Student: The target is a PemK/MazF family toxin of a type II toxin-antitoxin system, from Sphingomonadaceae.

Target sequence: MSDASLSPHDVAVVHVPFIEREGGRKRPVVILSSQEANKATGVAVVAMITRGDAPAWHGDMTISHYEEAGLRKPCKIRMKLYTVETAELTPVGRLQTADRSALTSGLRRLLAL

Starting minibinder: MKYPFLHAAAPSSEKRKKNILEMLKLLYQLFKENGLITEKEIEEGEKEFIKFAEEELEKRKKQ

The two are predicted to dock like this:
């Protein structure tokens, strides 16, 4: 099985600590970086997924179709970008079309594209 | 302004630390080119990651 299967809008869980967060718990994330870059580098750029009721942060994006994306509870995408080894990502689903479009729009605003 | 959005997860090895740092540098440059962070913030972020990564790798050696 190829680790090159990770593509933008895939939803995955991460077990390793992030620089600002406690280790030891699974964290859901959404893949942002291209499949080509993920395969070539062994790392992916991801955005954090947090519970829908977490205190608001600038640019948070509600996931409208969270169950179809492999998430058990209402969630939002937080515009906190992390670089993670692809080997530490366990795929659980993929965003549905409307959520992909919303994420793309949110990223363009964040990155001034 | 500080921009804590550009971070990394703990590396599993020195090789992975280098790979993560390379990707992080690309993201920092993209953000800088778009006026979102300064060169000083990039320097601080890179130093912070290197310190974090070294600490996490040392923990793996000690178990």
């Amino acid at each position: 099985m190829s680790d090159a299967s990770l593509s933008p809008h895939d939803v995955a869980v991460v077990h390793v600590p992030f620089i600002e967060r406690e280790g030891g718990r699974k964290r859901p994330v959404v893949i942002l970086s291209s499949q080509e870059a993920n395969k070539a580098t062994g790392v992916a750029v991801v955005a954090m997924i947090t519970r829908g009721d977490a205190p608001a942060w600038h640019g948070d994006m509600t996931i409208s179709h969270y169950e179809e994306a492999g998430l058990r509870k209402p969630c939002k995408i937080r515009m906190k970008l992390y670089t993670v080894e692809t080997a530490e990502l366990t795929p659980v689903g993929r965003l549905q079309t409307a959520d992909r479009s919303a994420l793309t729009s949110g990223l363009r605003r964040l990155l001034a594209l | 302004m500080k921009y804590p959005f550009l971070h990394a997860a703990a590396p599993s090895s020195e090789k992975r630390k280098k790979n993560i740092l390379e990707m992080l540098k690309l993201l920092y440059q993209l953000f800088k080119e778009n006026g979102l962070i300064t060169e000083k913030e990039i320097e601080e972020g890179e130093k912070e990651f290197i310190k974090f990564a070294e600490e996490e790798l040392e923990k793996r050696k000690k178990q």

Tutor: All structures and binding outcomes here are predicted, not measured.

Student: What happens in the first trial, with Phe5→Leu in the binder?

Tutor: Predicted affinity hardly changes, so the starting design stays. Phe5, in a loop, only grazes the target's Met79 and Leu81. With leucine there, the backbone hydrogen-bonds to Leu81, but that brings no clear benefit.

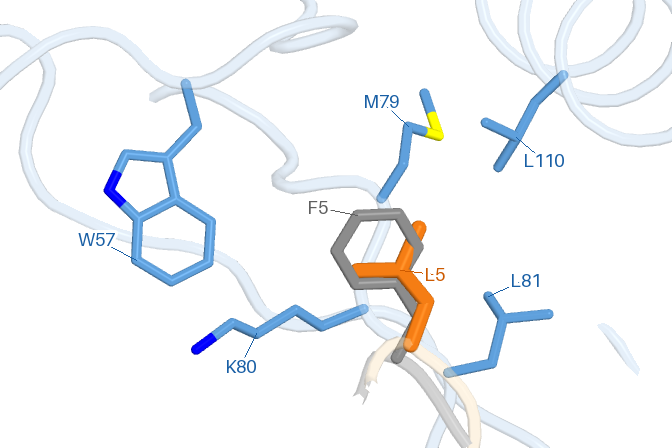
Phe5→Leu near the target's Met79 and Leu81, with the old side chain gray, the new one orange and target residues blue. The close-ups each come from a single predicted structure, whose polar contacts are dashed; the text counts only contacts that most of the models share.

Student: What about Pro4→Glu, next door?

Tutor: Predicted affinity stays level, and the swap is dropped. Pro4 has no steady target contact, and glutamate merely brushes the target's Trp57 and Lys80. The binder's Phe5 settles against Met79 while its His7 loses a hydrogen bond to Glu20, changes that may offset each other.

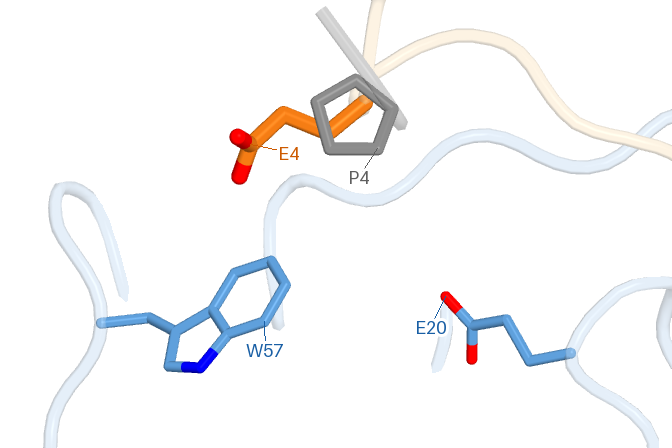
Pro4→Glu, shown with the target's Glu20 and Trp57.

Student: And Pro11→Asn?

Tutor: It is computed to be unfavorable. Pro11 only skims the target's Glu85, yet the variant cannot be placed reliably on the target. Proline restricts the backbone, so it may help by holding this loop in shape.

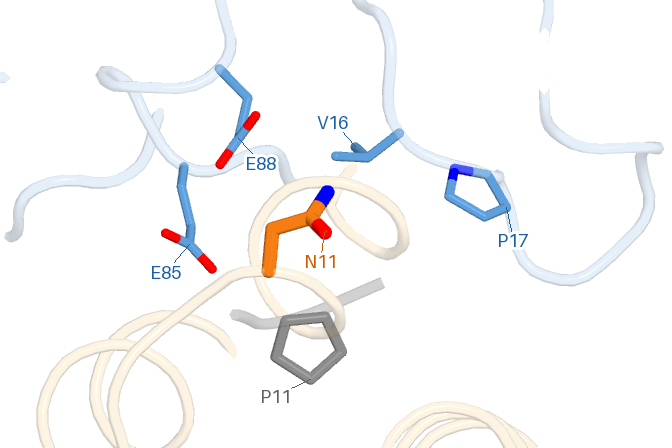
Pro11→Asn laid onto the earlier design's pose, near the target's Pro17 and Glu85.

Student: How does Leu6→Ile fare?

Tutor: Predicted affinity is about the same, so leucine stays. Leu6 sits in the binder's strand and rests against the target's Leu81. Isoleucine makes much lighter contact, which suggests that close packing here is not essential.

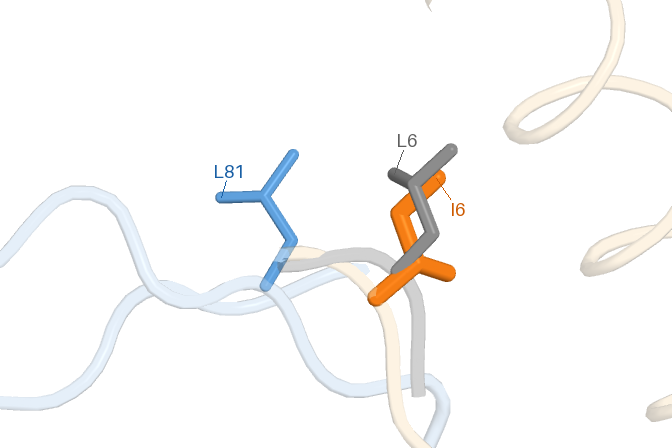
Leu6→Ile beside the target's Leu81.

Student: What does Ala9→Arg do?

Tutor: Predicted affinity falls. Ala9, just past the strand, nestles against the target's Phe18 and Val84 and forms a backbone hydrogen bond with Thr83. With arginine, no convincing binding arrangement emerges. A long, charged side chain probably fits poorly in this close, nonpolar spot.

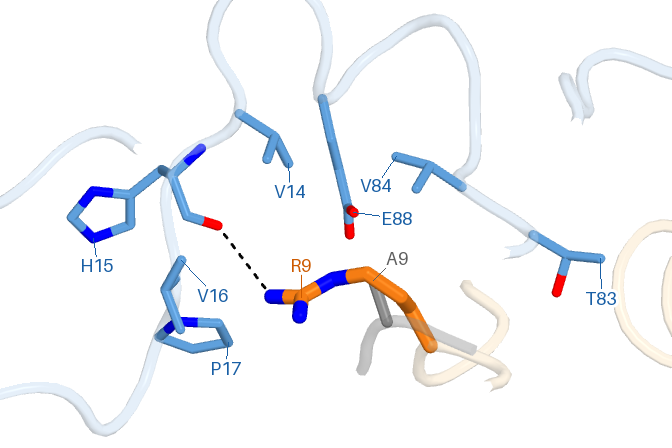
Ala9→Arg, with target residues including Val16, Thr83 and Val84.

Student: And Pro4→Arg/Pro11→His together?

Tutor: The pair is computed to be unfavorable. Neither loop proline has much contact with the target, but the variant's position becomes uncertain. Losing Pro11 again is a plausible cause, given the asparagine result, though this trial cannot separate the swaps.

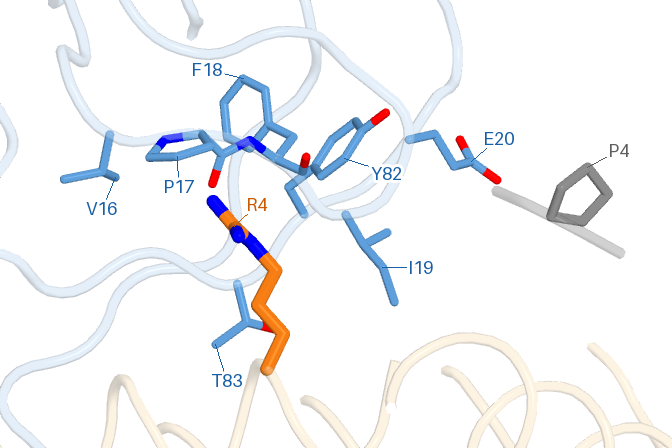
Pro4→Arg, with the variant laid onto the earlier design's pose and target residues including Phe18, Ile19 and Tyr82.

Student: What comes of Ala8→Val/Leu36→Glu?

Tutor: Predicted affinity is lower, and the starting design remains the best design so far. Ala8, in the strand, pairs its backbone with the target's Ile19, while Leu36, in a loop, leans on the target's Leu111. The variant has no dependable docking position. Valine may crowd the strand, or glutamate may put a charge against a greasy surface.

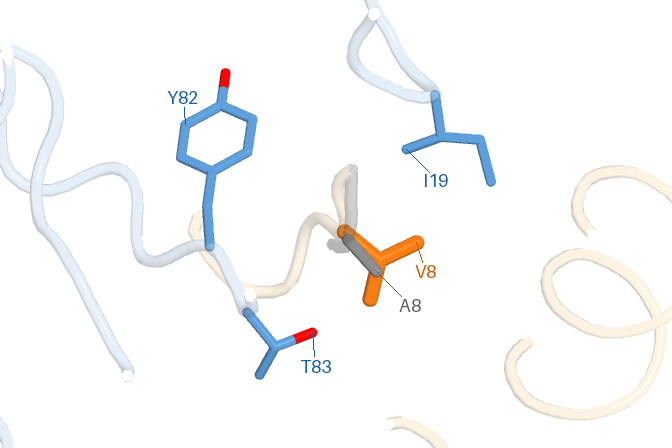
Ala8→Val near the target's Ile19, Tyr82 and Thr83.

Student: How about Asn34→Ala?

Tutor: Predicted affinity rises sharply, and this becomes the best design so far. Asn34, in the first helix, barely reaches the target's Leu111 and Ala112, whereas alanine packs against Leu111. A small, nonpolar, helix-favoring residue likely suits that surface better than a polar amide. The gain comes even though the binder's Leu36 lets go of Leu111 and its Met23 leaves Val43.

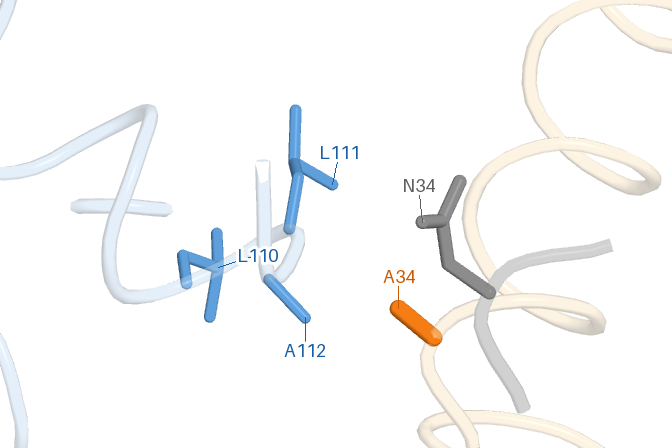
Asn34→Ala beside the target's Leu110, Leu111 and Ala112.

Student: Building on that, what about Ala10→Pro/Glu48→Asp?

Tutor: This combination is computed to be favorable, and both swaps carry forward. Ala10's backbone hydrogen-bonds to the target's Pro17. Proline has no backbone NH to donate, and it packs against the target's Phe18 instead, perhaps stiffening the loop too. In the second helix, Glu48 lies against the target's Ile19, but the shorter aspartate has no steady contact.

The binder's Ala8 and Phe52 also release Ile19, and its His7 moves off Glu20, so those contacts look dispensable. Neither swap can take the credit alone.

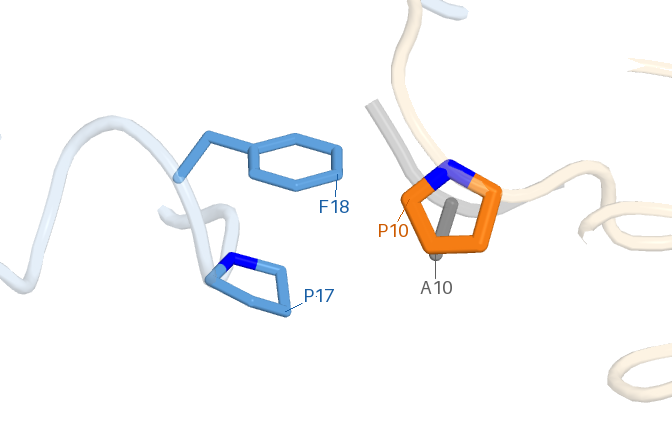
Ala10→Pro next to the target's Pro17 and Phe18.

Student: What is the result of Leu27→His?

Tutor: Predicted affinity falls steeply, so leucine stays. Leu27 extends from the first helix onto the target's Val45, and with histidine the complex is no longer modelled with confidence. A polar ring is probably a poor replacement in this hydrophobic contact.

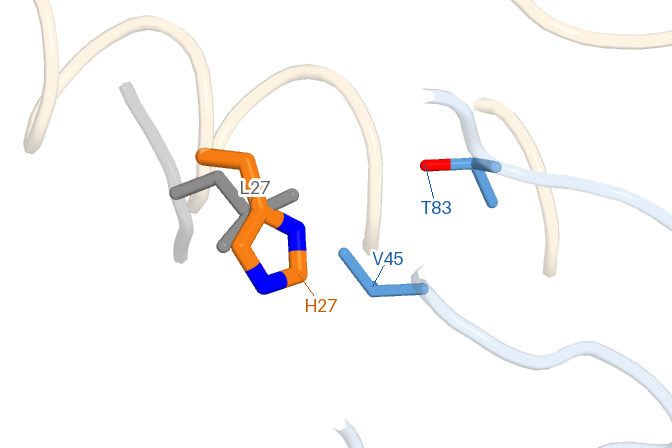
Leu27→His, shown with the target's Val45 and Thr83.

Student: And Arg16→Gly, earlier in that helix?

Tutor: Predicted affinity is essentially unchanged, and arginine is retained. Arg16 lies against the target's Glu85, which glycine scarcely touches. The binder's Ile20 shifts from Val43 to Glu85 and its Met23 regains Val43, while its Ala9 loses Val16 and its Asn19 stops packing on Thr41. That reshuffling may compensate, so the positive charge seems optional.

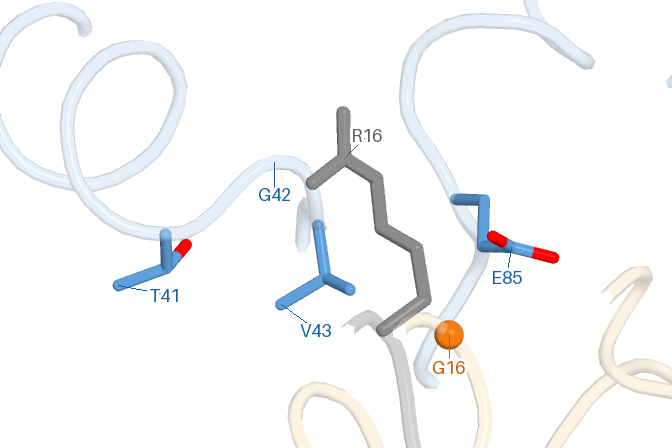
Arg16→Gly near the target's Thr41, Val43 and Glu85.

Student: What does Phe5→His give?

Tutor: Predicted affinity is higher, making this the best design so far. By now, Phe5 packs against the target's Met79 and Leu110 and has a backbone hydrogen bond with Leu81. Histidine keeps that bond, moves its packing to Trp57 and hydrogen-bonds to the backbone of Met79, although the binder's Ala9 loses touch with Val16. A ring that both packs and hydrogen-bonds may offer something that phenylalanine and leucine cannot.

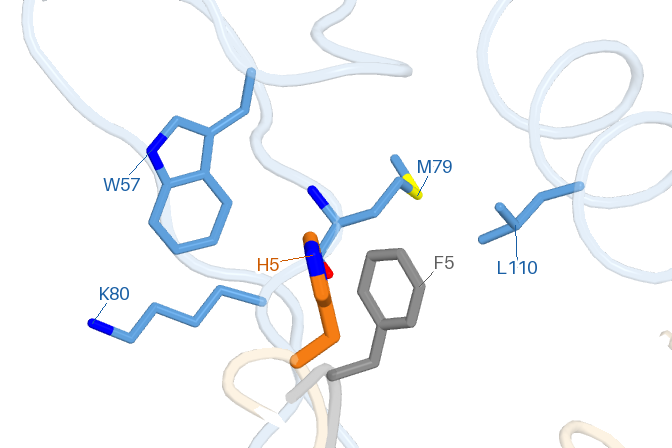
Phe5→His among the target's Trp57, Met79, Lys80 and Leu110.

Student: How does Pro4→Phe/Met23→Gln turn out?

Tutor: It is computed to be strongly unfavorable, and both swaps are discarded. Pro4 now brushes the target's Trp57 and Lys80, while Met23, in the first helix, rests on the target's Val45 and Thr83. The variant finds no reliable fit. Putting a polar amide against Val45 is a reasonable suspect, but phenylalanine could also contribute.

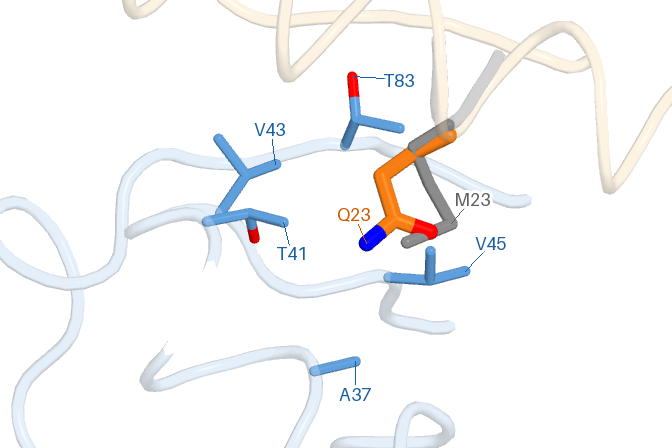
Met23→Gln, with target residues including Val43, Val45 and Thr83.

Student: What about Leu6→Ile/Ile20→His?

Tutor: Predicted affinity rises, and the pair joins the best design so far. Ile6 again loosens the contact with the target's Leu81. In the first helix, Ile20 packs on the target's Val43 and Thr83. Histidine keeps those contacts, reaches Val84 and Glu85, and hydrogen-bonds to Thr83 and Glu85.

Elsewhere, the binder's Arg16 bonds to the backbone of Thr41, its Asn19 meets Val43 and its Leu24 meets Thr83, while its Ala9 leaves Phe18. Since Leu6→Ile made little difference alone, His20 is the likelier source of the gain, though it is never tested by itself. Unlike position 27, this position has polar partners ready for a histidine.

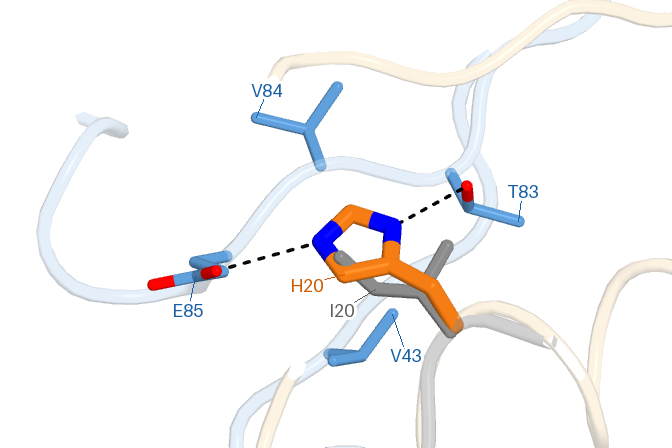
Ile20→His against the target's Val43, Thr83, Val84 and Glu85.

Student: And Ala8→Tyr?

Tutor: Predicted affinity is much lower, so alanine stays. Both residues make only slight contact with the target's Tyr82 and Thr83. The binder's Leu30 gains Leu111 and its Asn19 loses Val43, but these small shifts do not explain so large a drop.

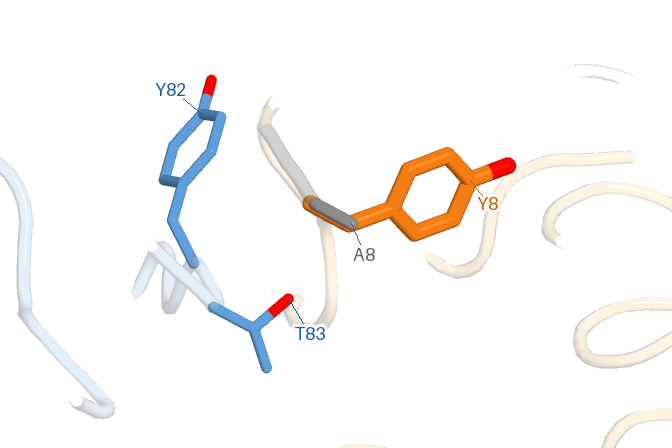
Ala8→Tyr beside the target's Tyr82 and Thr83.

Student: What happens with Phe31→Tyr/Phe49→Ile?

Tutor: Predicted affinity falls, and neither swap is kept. Phe31, in the first helix, sits against the target's Leu81, Leu110 and Leu111, and tyrosine loses Leu110. The binder's His5 also gives up its bond to Met79, and its Asn19 slips off Val43. A hydroxyl may be unwelcome among those leucines. Position 49, in the second helix, has no steady target contact with either residue, but isoleucine could disturb the binder's own packing.

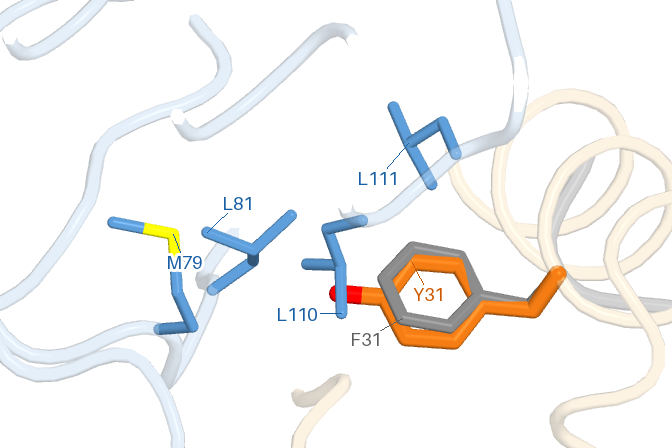
Phe31→Tyr among the target's Met79, Leu81, Leu110 and Leu111.

Student: Which design is best overall?

Tutor: The one carrying Phe5→His/Leu6→Ile/Ala10→Pro/Ile20→His/Asn34→Ala/Glu48→Asp. Its predicted affinity is far higher than the starting design's, and its interface is modelled with confidence.

Final sequence: MKYPHIHAAPPSSEKRKKNHLEMLKLLYQLFKEAGLITEKEIEEGEKDFIKFAEEELEKRKKQ

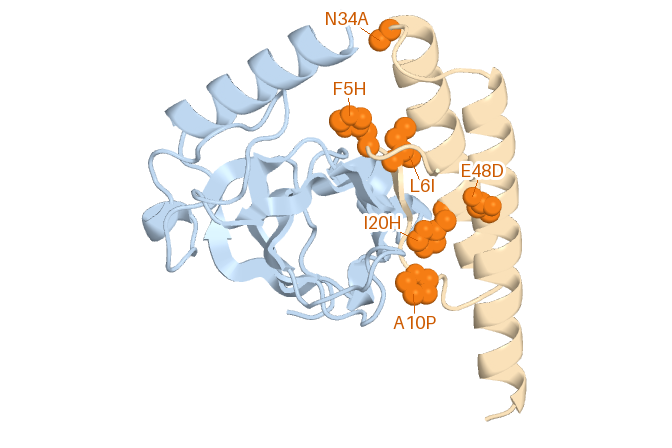
The whole final complex, with the target pale blue, the binder pale orange and side chains that differ from the start as orange spheres.

Student: So what does this target want from a binder?

Tutor: The predictions favor a short strand and its flanking loops running along the target's strand, with backbone hydrogen bonds from the binder's His5, His7 and Ala9 to Leu81 and Thr83. They favor small residues at binder positions 8 and 9, proline at 11, and possibly proline at 10 against the target's Val16 and Phe18.

Along the first helix, they favor nonpolar side chains: Met23 and Leu27 on the target's Val45, Phe31 on its cluster of leucines, and a small Ala34 on its Leu111. Histidine is favored where it can both pack and hydrogen-bond, at position 5 by the target's Trp57 and Met79, and probably at 20 by its Thr83 and Glu85.

Positions 6 and 16 tolerate the swaps tried there. The predictions argue against bulk at 8 or 9, replacing Pro11, and polar groups facing the target's hydrophobic patches, most clearly at 27 and more tentatively at 23, 31 and 36.